The target is the GIY-YIG domain of UvrABC system protein C from Porphyromonas gingivalis.

Target sequence: EKPGCYQYFDEDGKVIYVGKAKNLRRRVSSYFYKEHADRKTRILVRQIRSIKYIVVDSEGDALLLENSLIKEYQPRYNV

Starting antibody Fv, numbered sequentially along each chain: VH: EVQLVESGGGLVQPGGSLRLSCAASGFTLSSYWMHWVRQAPGKGLEWVAVIYPNTGITAYADSVKGRFTISADTSKNTAYLQMNSLRAEDTAVYYCARVSMVGDELQYYWGQGTLVTVSS VL: DIQMTQSPSSLSASVGDRVTITCRASQDSVMEQAWYQQKPGKAPKLLIYSDNILQSGVPSRFSGSGSGTDFTLTISSLQPEDFATYYCQQMYLFTQTFGQGTKVEIK

Predicted complex (target, then binder):
């Protein structure tokens, strides 16, 4: 129920996706029990082995942090 | 209406094998996260395994990894739990469950369970 | 791995009492938590999902709260049919972890 950014890691410990959410718990949970019609999402989910997250104070902060993390790690499954 | 019916439980000797089935009706199995959860007599619930047939994702509890295999046959709309190298501590009622987000709603459906007894 | 510890292991209460059951996770999974009710000889029944959302058909006297590592199930006015064992459940990645259960007995 708090905004933040999440990072998914693969088997080798590499960051493979960064996302943000208004409700972090709802968003992260949905990856692991929701039907995924999109092929890229289905492929991503098969690779996830761990999660790291950062809670922030606002949706604006989450957007900024997300952009910074994507720039830093250039995750494979981010556009 | 969603229904899950487990079968295949019974008495088996230690070291033996048993295959449980979970026949699903009212939905297409391949699109849902299917779990096995067990409960030893007088004890609490213990998660065992999960399969998402559309992607082939599987995961297992450490207590059964290497001995149990979860699978699905989408043509029969049925999930399976192959249990090998059984031990006394595997004695339990085994439930299959559909635990999936459908839209914005998390749905939990459980079968009635099938008893596995591992004893000499 | 996340471990769930419920408190208390059992309790006795009178009809009409407010009952509170707590569950602590060993770490914050950043994933949603649920509560189940189980009566002898029956499969578990979902009461609360997504931390605090009441399952359809479950009486409004049941409520869930908490986040992170500390979660609470509350029964605002205990009824005779609430005699059961209650389990918290936490997801992490593809797996689930259940608490050890809390047996609620009616005095």

All structures and binding changes below are computational predictions, not observations.

For the heavy-chain I57->Y/M101->L mutant, predicted affinity falls sharply relative to the starting design, which remains the template. I57 in CDR-H2 packs against target V45 and R46, while M101 in CDR-H3 lies against target Y33 and K34 and forms a backbone hydrogen bond with Y33. The mutant has no reliable pose, so a poor fit of the bulkier ring or the branched leucine is only conjecture.

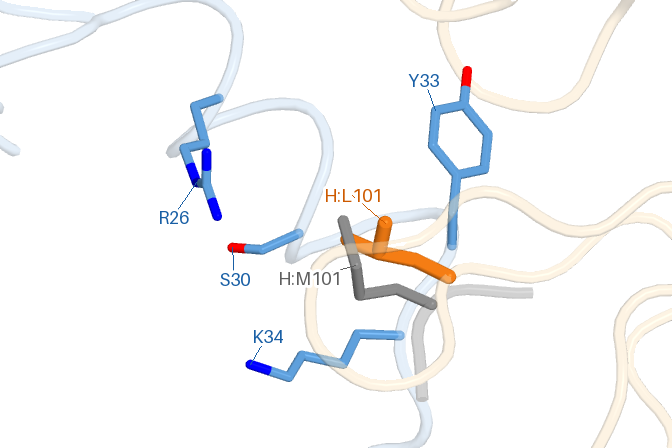
Heavy-chain M101->L near target Y33 and K34, with the old side chain gray, the new one orange and target residues blue. The close-ups each come from a single predicted structure, whose polar contacts are dashed; the text goes by what most predictions agree on, which may be fewer bonds.

Compared with the template, heavy-chain S31->T is predicted to bind equally well and is not retained. Both residues rest against target E35 from CDR-H1. Threonine keeps the small polar character of serine, and its extra methyl group appears to add little.

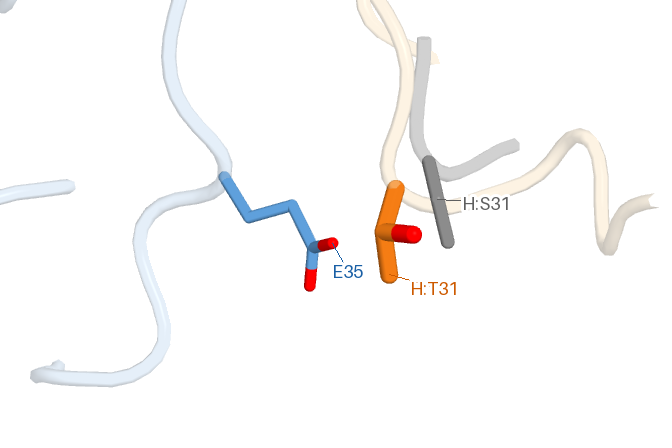
Heavy-chain S31->T beside target E35.

Light-chain S50->E/F94->L makes the antibody bind worse in the model, and the template stands. S50 in CDR-L2 only grazes target R26, whereas F94 in CDR-L3 packs on target F32 and V45. Leucine may cover this hydrophobic patch less well, but no dependable pose is available to separate the two mutations.

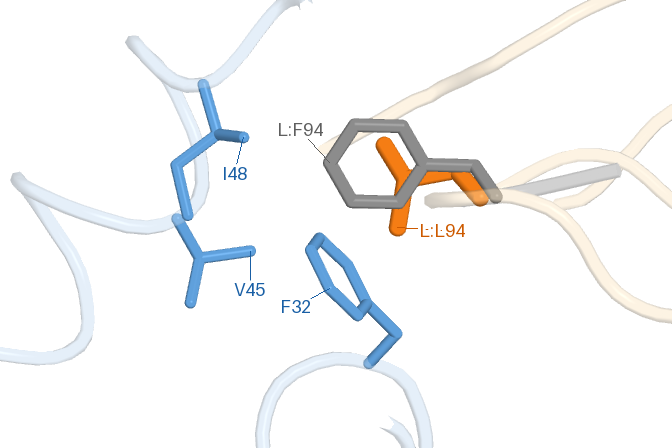
Light-chain F94->L with target F32, V45 and I48.

Upon heavy-chain W33->Q/T55->Y, the complex is predicted to form more readily, and this mutant becomes the template. W33 in CDR-H1 packs on target F32 and Y33; glutamine keeps the Y33 contact and hydrogen-bonds to the F32 backbone. In CDR-H2, T55 packs on target R42 and R46. Tyrosine retains the backbone bond to R46, lies against H36, R42 and V45, and hydrogen-bonds to the H36 backbone. Bridging the target's loop and helix plausibly helps, although either mutation could contribute.

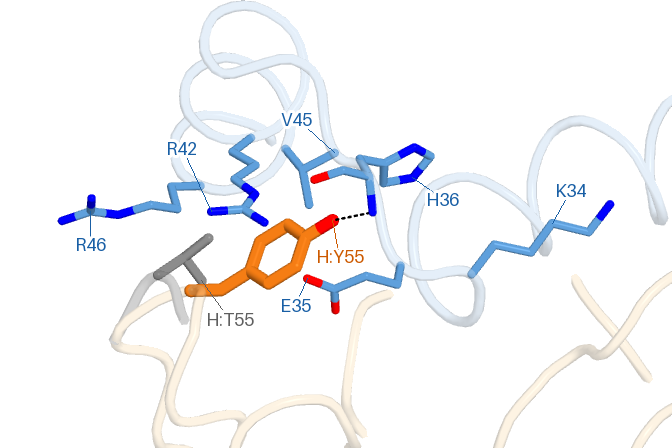
Heavy-chain T55->Y among target H36, R42, V45 and R46.

For light-chain L93->I/F94->Y, predicted affinity declines, and the pair is dropped. Isoleucine keeps the CDR-L3 contacts of leucine with target F32, R49 and I51, adding S50 and a backbone bond to Y33. Tyrosine packs on target F32 and V45 as phenylalanine does, but its hydroxyl finds no target partner. Light-chain M31 loses target I51, yet the contacts overall do not clearly explain the decline.

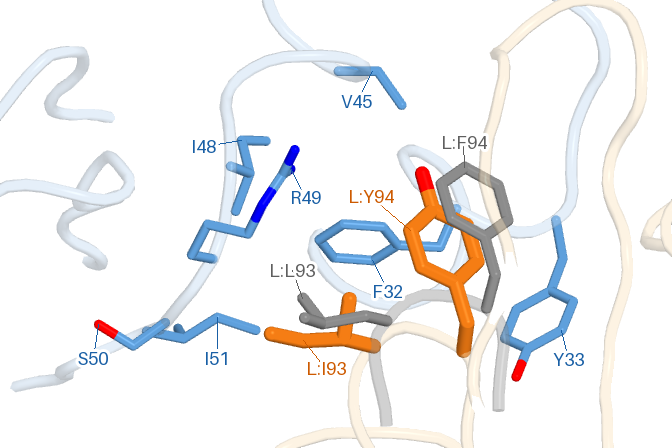
Light-chain L93->I/F94->Y with target F32, V45, R49 and I51.

Heavy-chain N54->S with light-chain D51->E is judged equivalent to the template in computed binding and is not adopted. In CDR-H2, the hydrogen bond from N54 to target E35 gives way to a bond between the serine backbone and target R42. In CDR-L2, the longer glutamate preserves the salt bridge to target R25, so the charge pairing is unchanged.

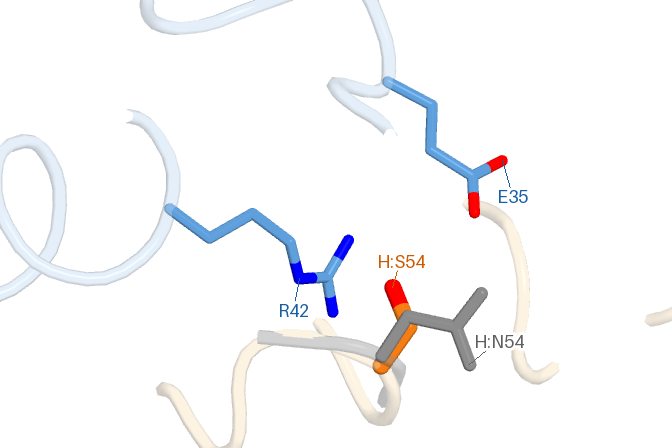
Heavy-chain N54->S near target E35 and R42.

Heavy-chain S31->E/Y55->F makes no difference to predicted binding, and the template is kept. Position 31 stays peripheral, brushing target H36 instead of E35. Phenylalanine loses the hydrogen bond to the target H36 backbone but still packs on R42 and V45, now with A37. The ring may matter more than the hydroxyl, although new bonds from heavy-chain Y32 and M101 to target E35 could be compensating.

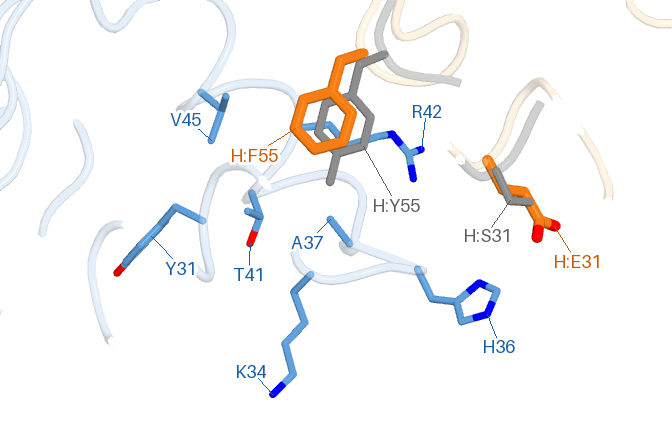
Heavy-chain S31->E/Y55->F with target H36, A37, R42 and V45.

Upon light-chain M31->Q/Y92->G, the modelled complex forms far less readily, and both mutations are discarded. M31 in CDR-L1 packs against target V28, S29, F32, Y33 and I51, a largely nonpolar surface that probably suits an amide poorly. Y92 has only marginal contact with the target's R49–I51 strand, but glycine could loosen CDR-L3. Without a trustworthy pose, neither explanation can be singled out.

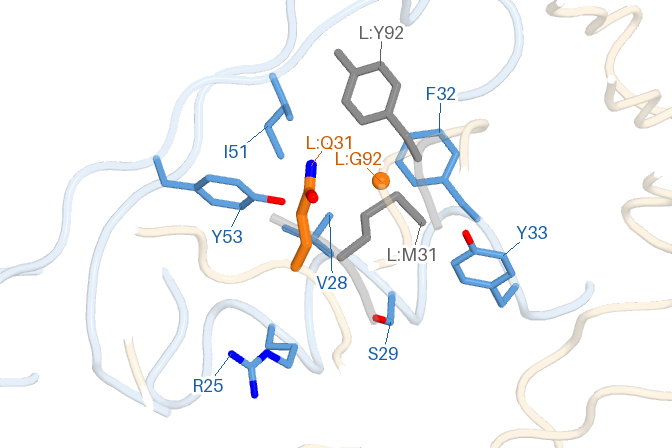
Light-chain M31->Q/Y92->G near target V28, S29, F32, Y33 and I51.

For light-chain M91->P, predicted affinity improves, and the mutant becomes the template. Both residues pack on target Y33. Around them, heavy-chain L106 gains contact with target Y33 and light-chain L93 with target I48, while heavy-chain Q33, heavy-chain M101 and light-chain M31 each lose an interaction with Y33. This exchange does not obviously explain the gain; proline may instead hold CDR-L3 in a favorable shape.

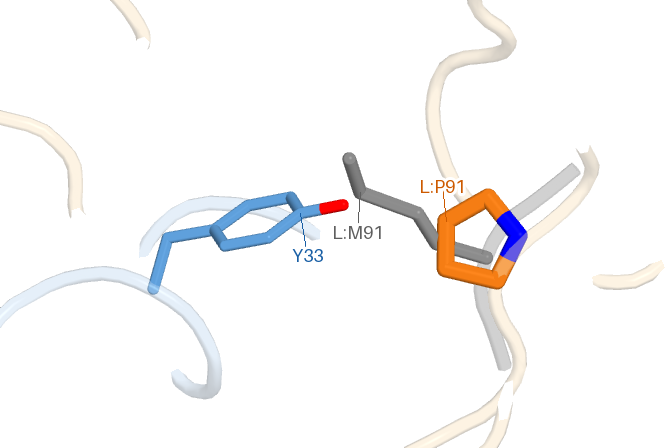
Light-chain M91->P against target Y33.

Heavy-chain Y52->R with light-chain F94->Y is judged better than the template in predicted binding and replaces it. Y52 in CDR-H2 scarcely reaches target K34 and E35, whereas arginine forms a salt bridge with E35 and hydrogen-bonds to the F32 and K34 backbone. Light-chain Y94 keeps the packing on target F32 and V45, adds R46, and hydrogen-bonds to R49 and the backbone of V45, R46 and I48. These bonds are absent from the earlier L93->I/F94->Y mutant, so the hydroxyl's role seems to depend on its surroundings. The gain cannot be assigned to either mutation alone.

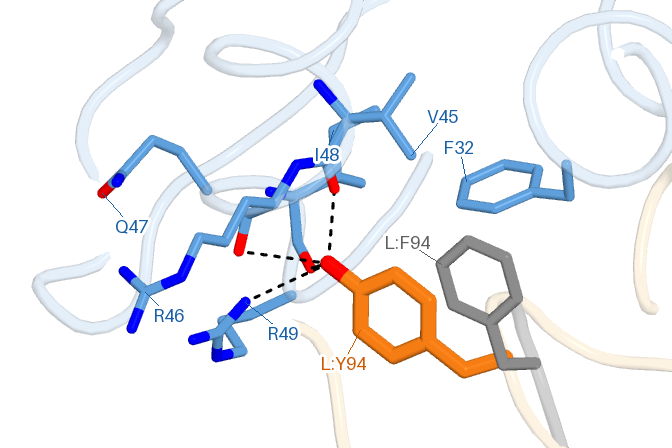
Light-chain F94->Y with target F32, V45, R46, I48 and R49.

Heavy-chain Y55->I with light-chain D51->E is expected to weaken binding and is not retained. Isoleucine packs on target R42 and R46 but gives up tyrosine's packing on H36 and V45 and its hydrogen bonds to K34 and H36. The salt bridges from heavy-chain R52 to target E35 and from light-chain position 51 to target R25 also disappear. Since D51->E is tolerated in an earlier pair, the missing ring is the likelier cause.

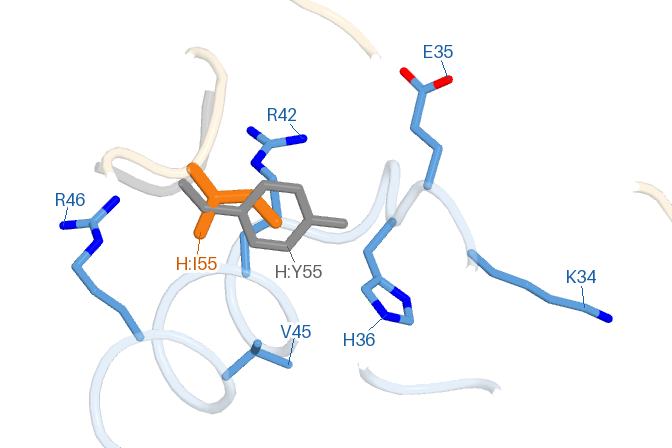
Heavy-chain Y55->I near target H36, R42, V45 and R46.

Upon heavy-chain Y55->F with light-chain Y94->S, the complex is predicted to form as readily as before, leaving the template in place. Phenylalanine loses the hydrogen bonds to the target loop but packs on E35, A37, R42 and V45, again suggesting that the ring suffices. Serine gives up the Y94 hydrogen bonds and most of its packing, staying only loosely near target F32. Heavy-chain Q33 gains contacts with target E35, but it is unclear why such losses cost so little.

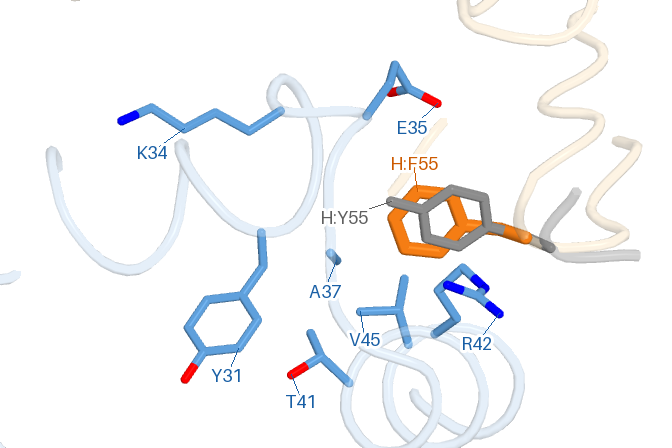
Heavy-chain Y55->F with target E35, A37, R42 and V45.

For heavy-chain G103->S with light-chain Y94->D, predicted affinity holds steady, and neither mutation is kept. G103 in CDR-H3 lies at the edge of target K34, and serine makes no lasting contact. Aspartate only skims target F32 and V45, while heavy-chain D104 gains a salt bridge to target K34. The many contacts of Y94 again appear dispensable in this template.

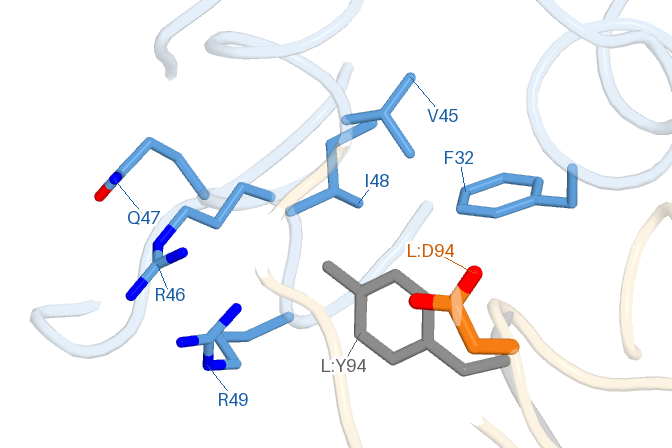
Light-chain Y94->D near target F32, V45 and R49.

Light-chain D51->E/L93->I is judged level with the template in computed binding and is set aside. Glutamate loses the salt bridge to target R25, while heavy-chain D104 and light-chain S50 gain polar contacts with target R26, perhaps in compensation. Isoleucine preserves leucine's packing on target F32, R49 and I51 and extends it to I48 and S50.

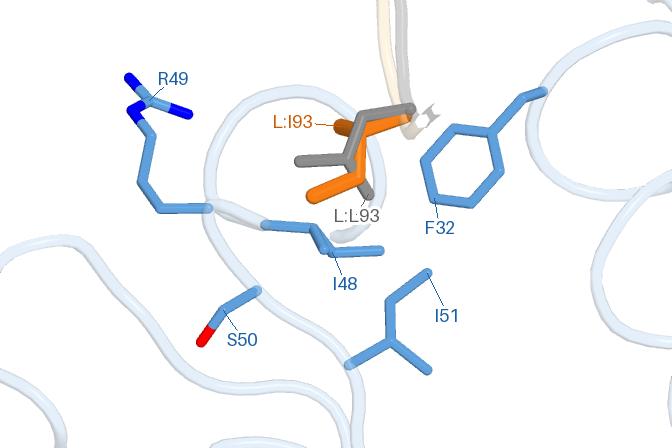
Light-chain L93->I with target F32, I48, R49, S50 and I51.

Heavy-chain N54->S with light-chain L93->I leaves predicted binding unchanged, and the template stays. Position 54 bonds to target R42 through its backbone, which serine supplies as well as asparagine. Isoleucine again adds target I48 and S50 to leucine's contacts without evident benefit, suggesting that either aliphatic side chain serves here.

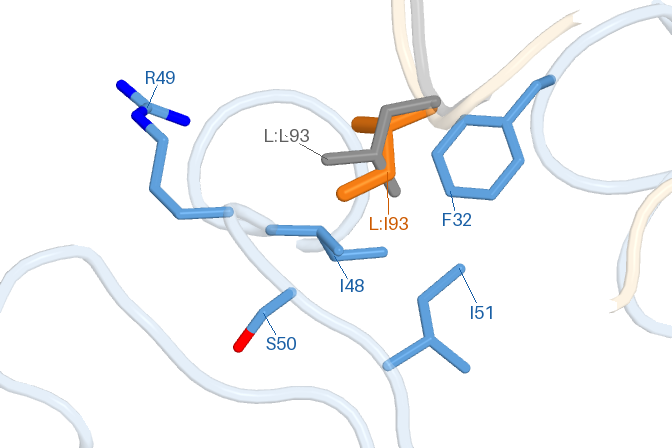
Light-chain L93->I against target F32 and the I48–I51 segment.

Upon heavy-chain R52->Y with light-chain Y94->K, the modelled complex forms less readily, and the pair is rejected. Tyrosine at 52 keeps the bond to the target F32 backbone but loses the K34 bond and the E35 salt bridge. Lysine retains the bonds to the backbone of target V45, R46 and I48, yet places a positive charge near R49. Because serine and aspartate are tolerated at 94, charge repulsion or the loss of R52 is a likelier cause than the loss of Y94 itself.

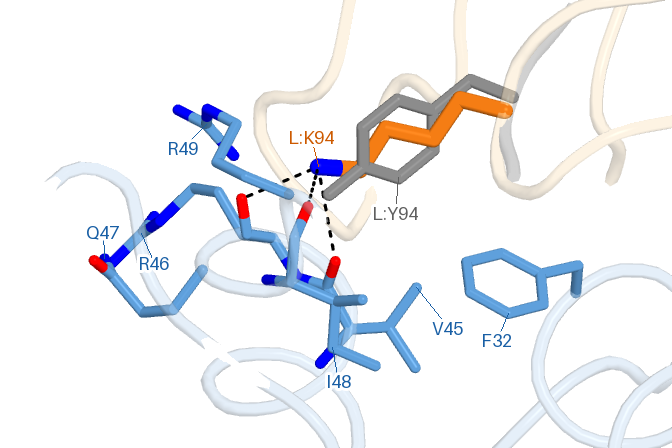
Light-chain Y94->K with target V45, R46, I48 and R49.

For heavy-chain Q33->I/G103->D, predicted affinity is about the same, and the template is unchanged. Isoleucine exchanges the hydrogen bonds of Q33 to target F32 and E35 for packing on Y33, so polar and nonpolar contacts may be comparably useful here. Aspartate at 103 forms no stable interaction, even with the oppositely charged target K34.

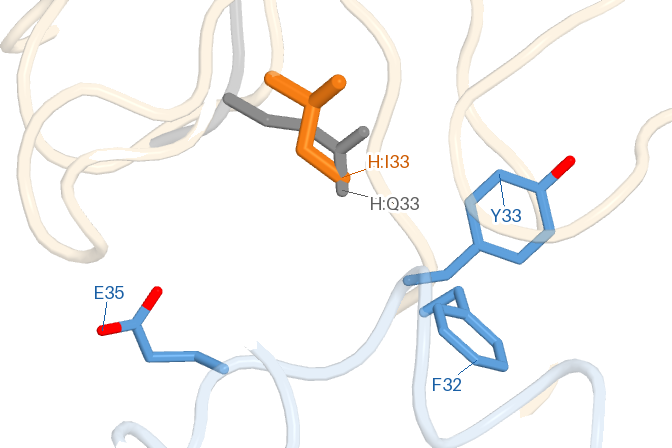
Heavy-chain Q33->I near target F32, Y33 and E35.

Heavy-chain Y32->P with light-chain Y92->R is judged equivalent to the template in predicted binding and is not adopted. Proline removes the CDR-H1 packing on target E35, while arginine turns a slight contact with the target strand into a hydrogen bond to the R49 backbone. Heavy-chain R52 loses its E35 salt bridge but gains a bond to the target Y33 backbone, so that salt bridge does not appear essential.

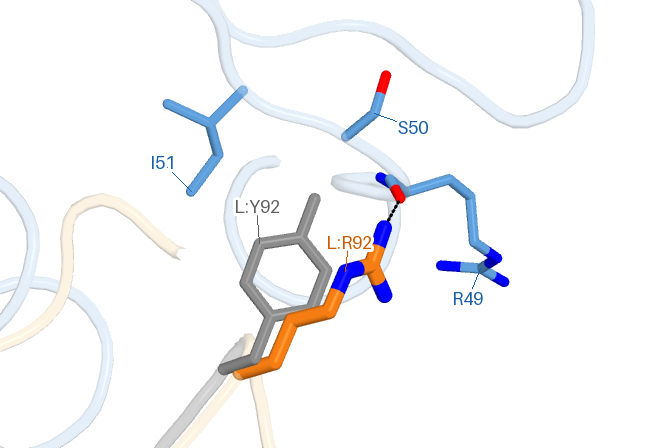
Light-chain Y92->R beside target R49, S50 and I51.

The best design carries heavy-chain W33->Q/Y52->R/T55->Y and light-chain M91->P/F94->Y. It has a confidently modelled interface and is predicted to bind far better than the starting antibody.

Final sequence: VH: EVQLVESGGGLVQPGGSLRLSCAASGFTLSSYQMHWVRQAPGKGLEWVAVIRPNYGITAYADSVKGRFTISADTSKNTAYLQMNSLRAEDTAVYYCARVSMVGDELQYYWGQGTLVTVSS VL: DIQMTQSPSSLSASVGDRVTITCRASQDSVMEQAWYQQKPGKAPKLLIYSDNILQSGVPSRFSGSGSGTDFTLTISSLQPEDFATYYCQQPYLYTQTFGQGTKVEIK

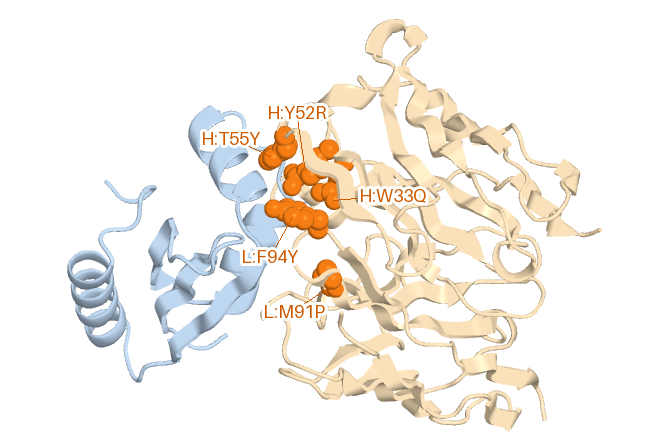
The final complex, with the target pale blue, the binder pale orange and side chains that differ from the start as orange spheres.

The predictions favor a binder that surrounds target F32 and Y33 with nonpolar side chains, here light-chain M31, P91 and L93 and heavy-chain V99, M101 and L106. Proline at light-chain 91 is the only mutation shown to raise predicted affinity on its own. In CDR-H2, the preferred arrangement is an aromatic ring at heavy-chain 55 against target R42 and V45, I57 against V45 and R46, and arginine at 52 within reach of the F32–K34 backbone and E35. Light-chain D28, E32 and D51 supply acidic partners for target R25 and R26, although the D51 salt bridge appears replaceable.

Heavy-chain 31, 33, 54 and 103 accept several side chains, and light-chain 94 accepts tyrosine, serine or aspartate in the final background. The predictions argue against isoleucine at heavy-chain 55, lysine at light-chain 94 beside target R49 and, most strongly, the heavy-chain I57->Y/M101->L and light-chain M31->Q/Y92->G combinations. Light-chain S50->E/F94->L and L93->I/F94->Y also fare poorly in the earlier templates. All of these cautions come from paired mutations, so they apply more firmly to the pairs than to any single residue.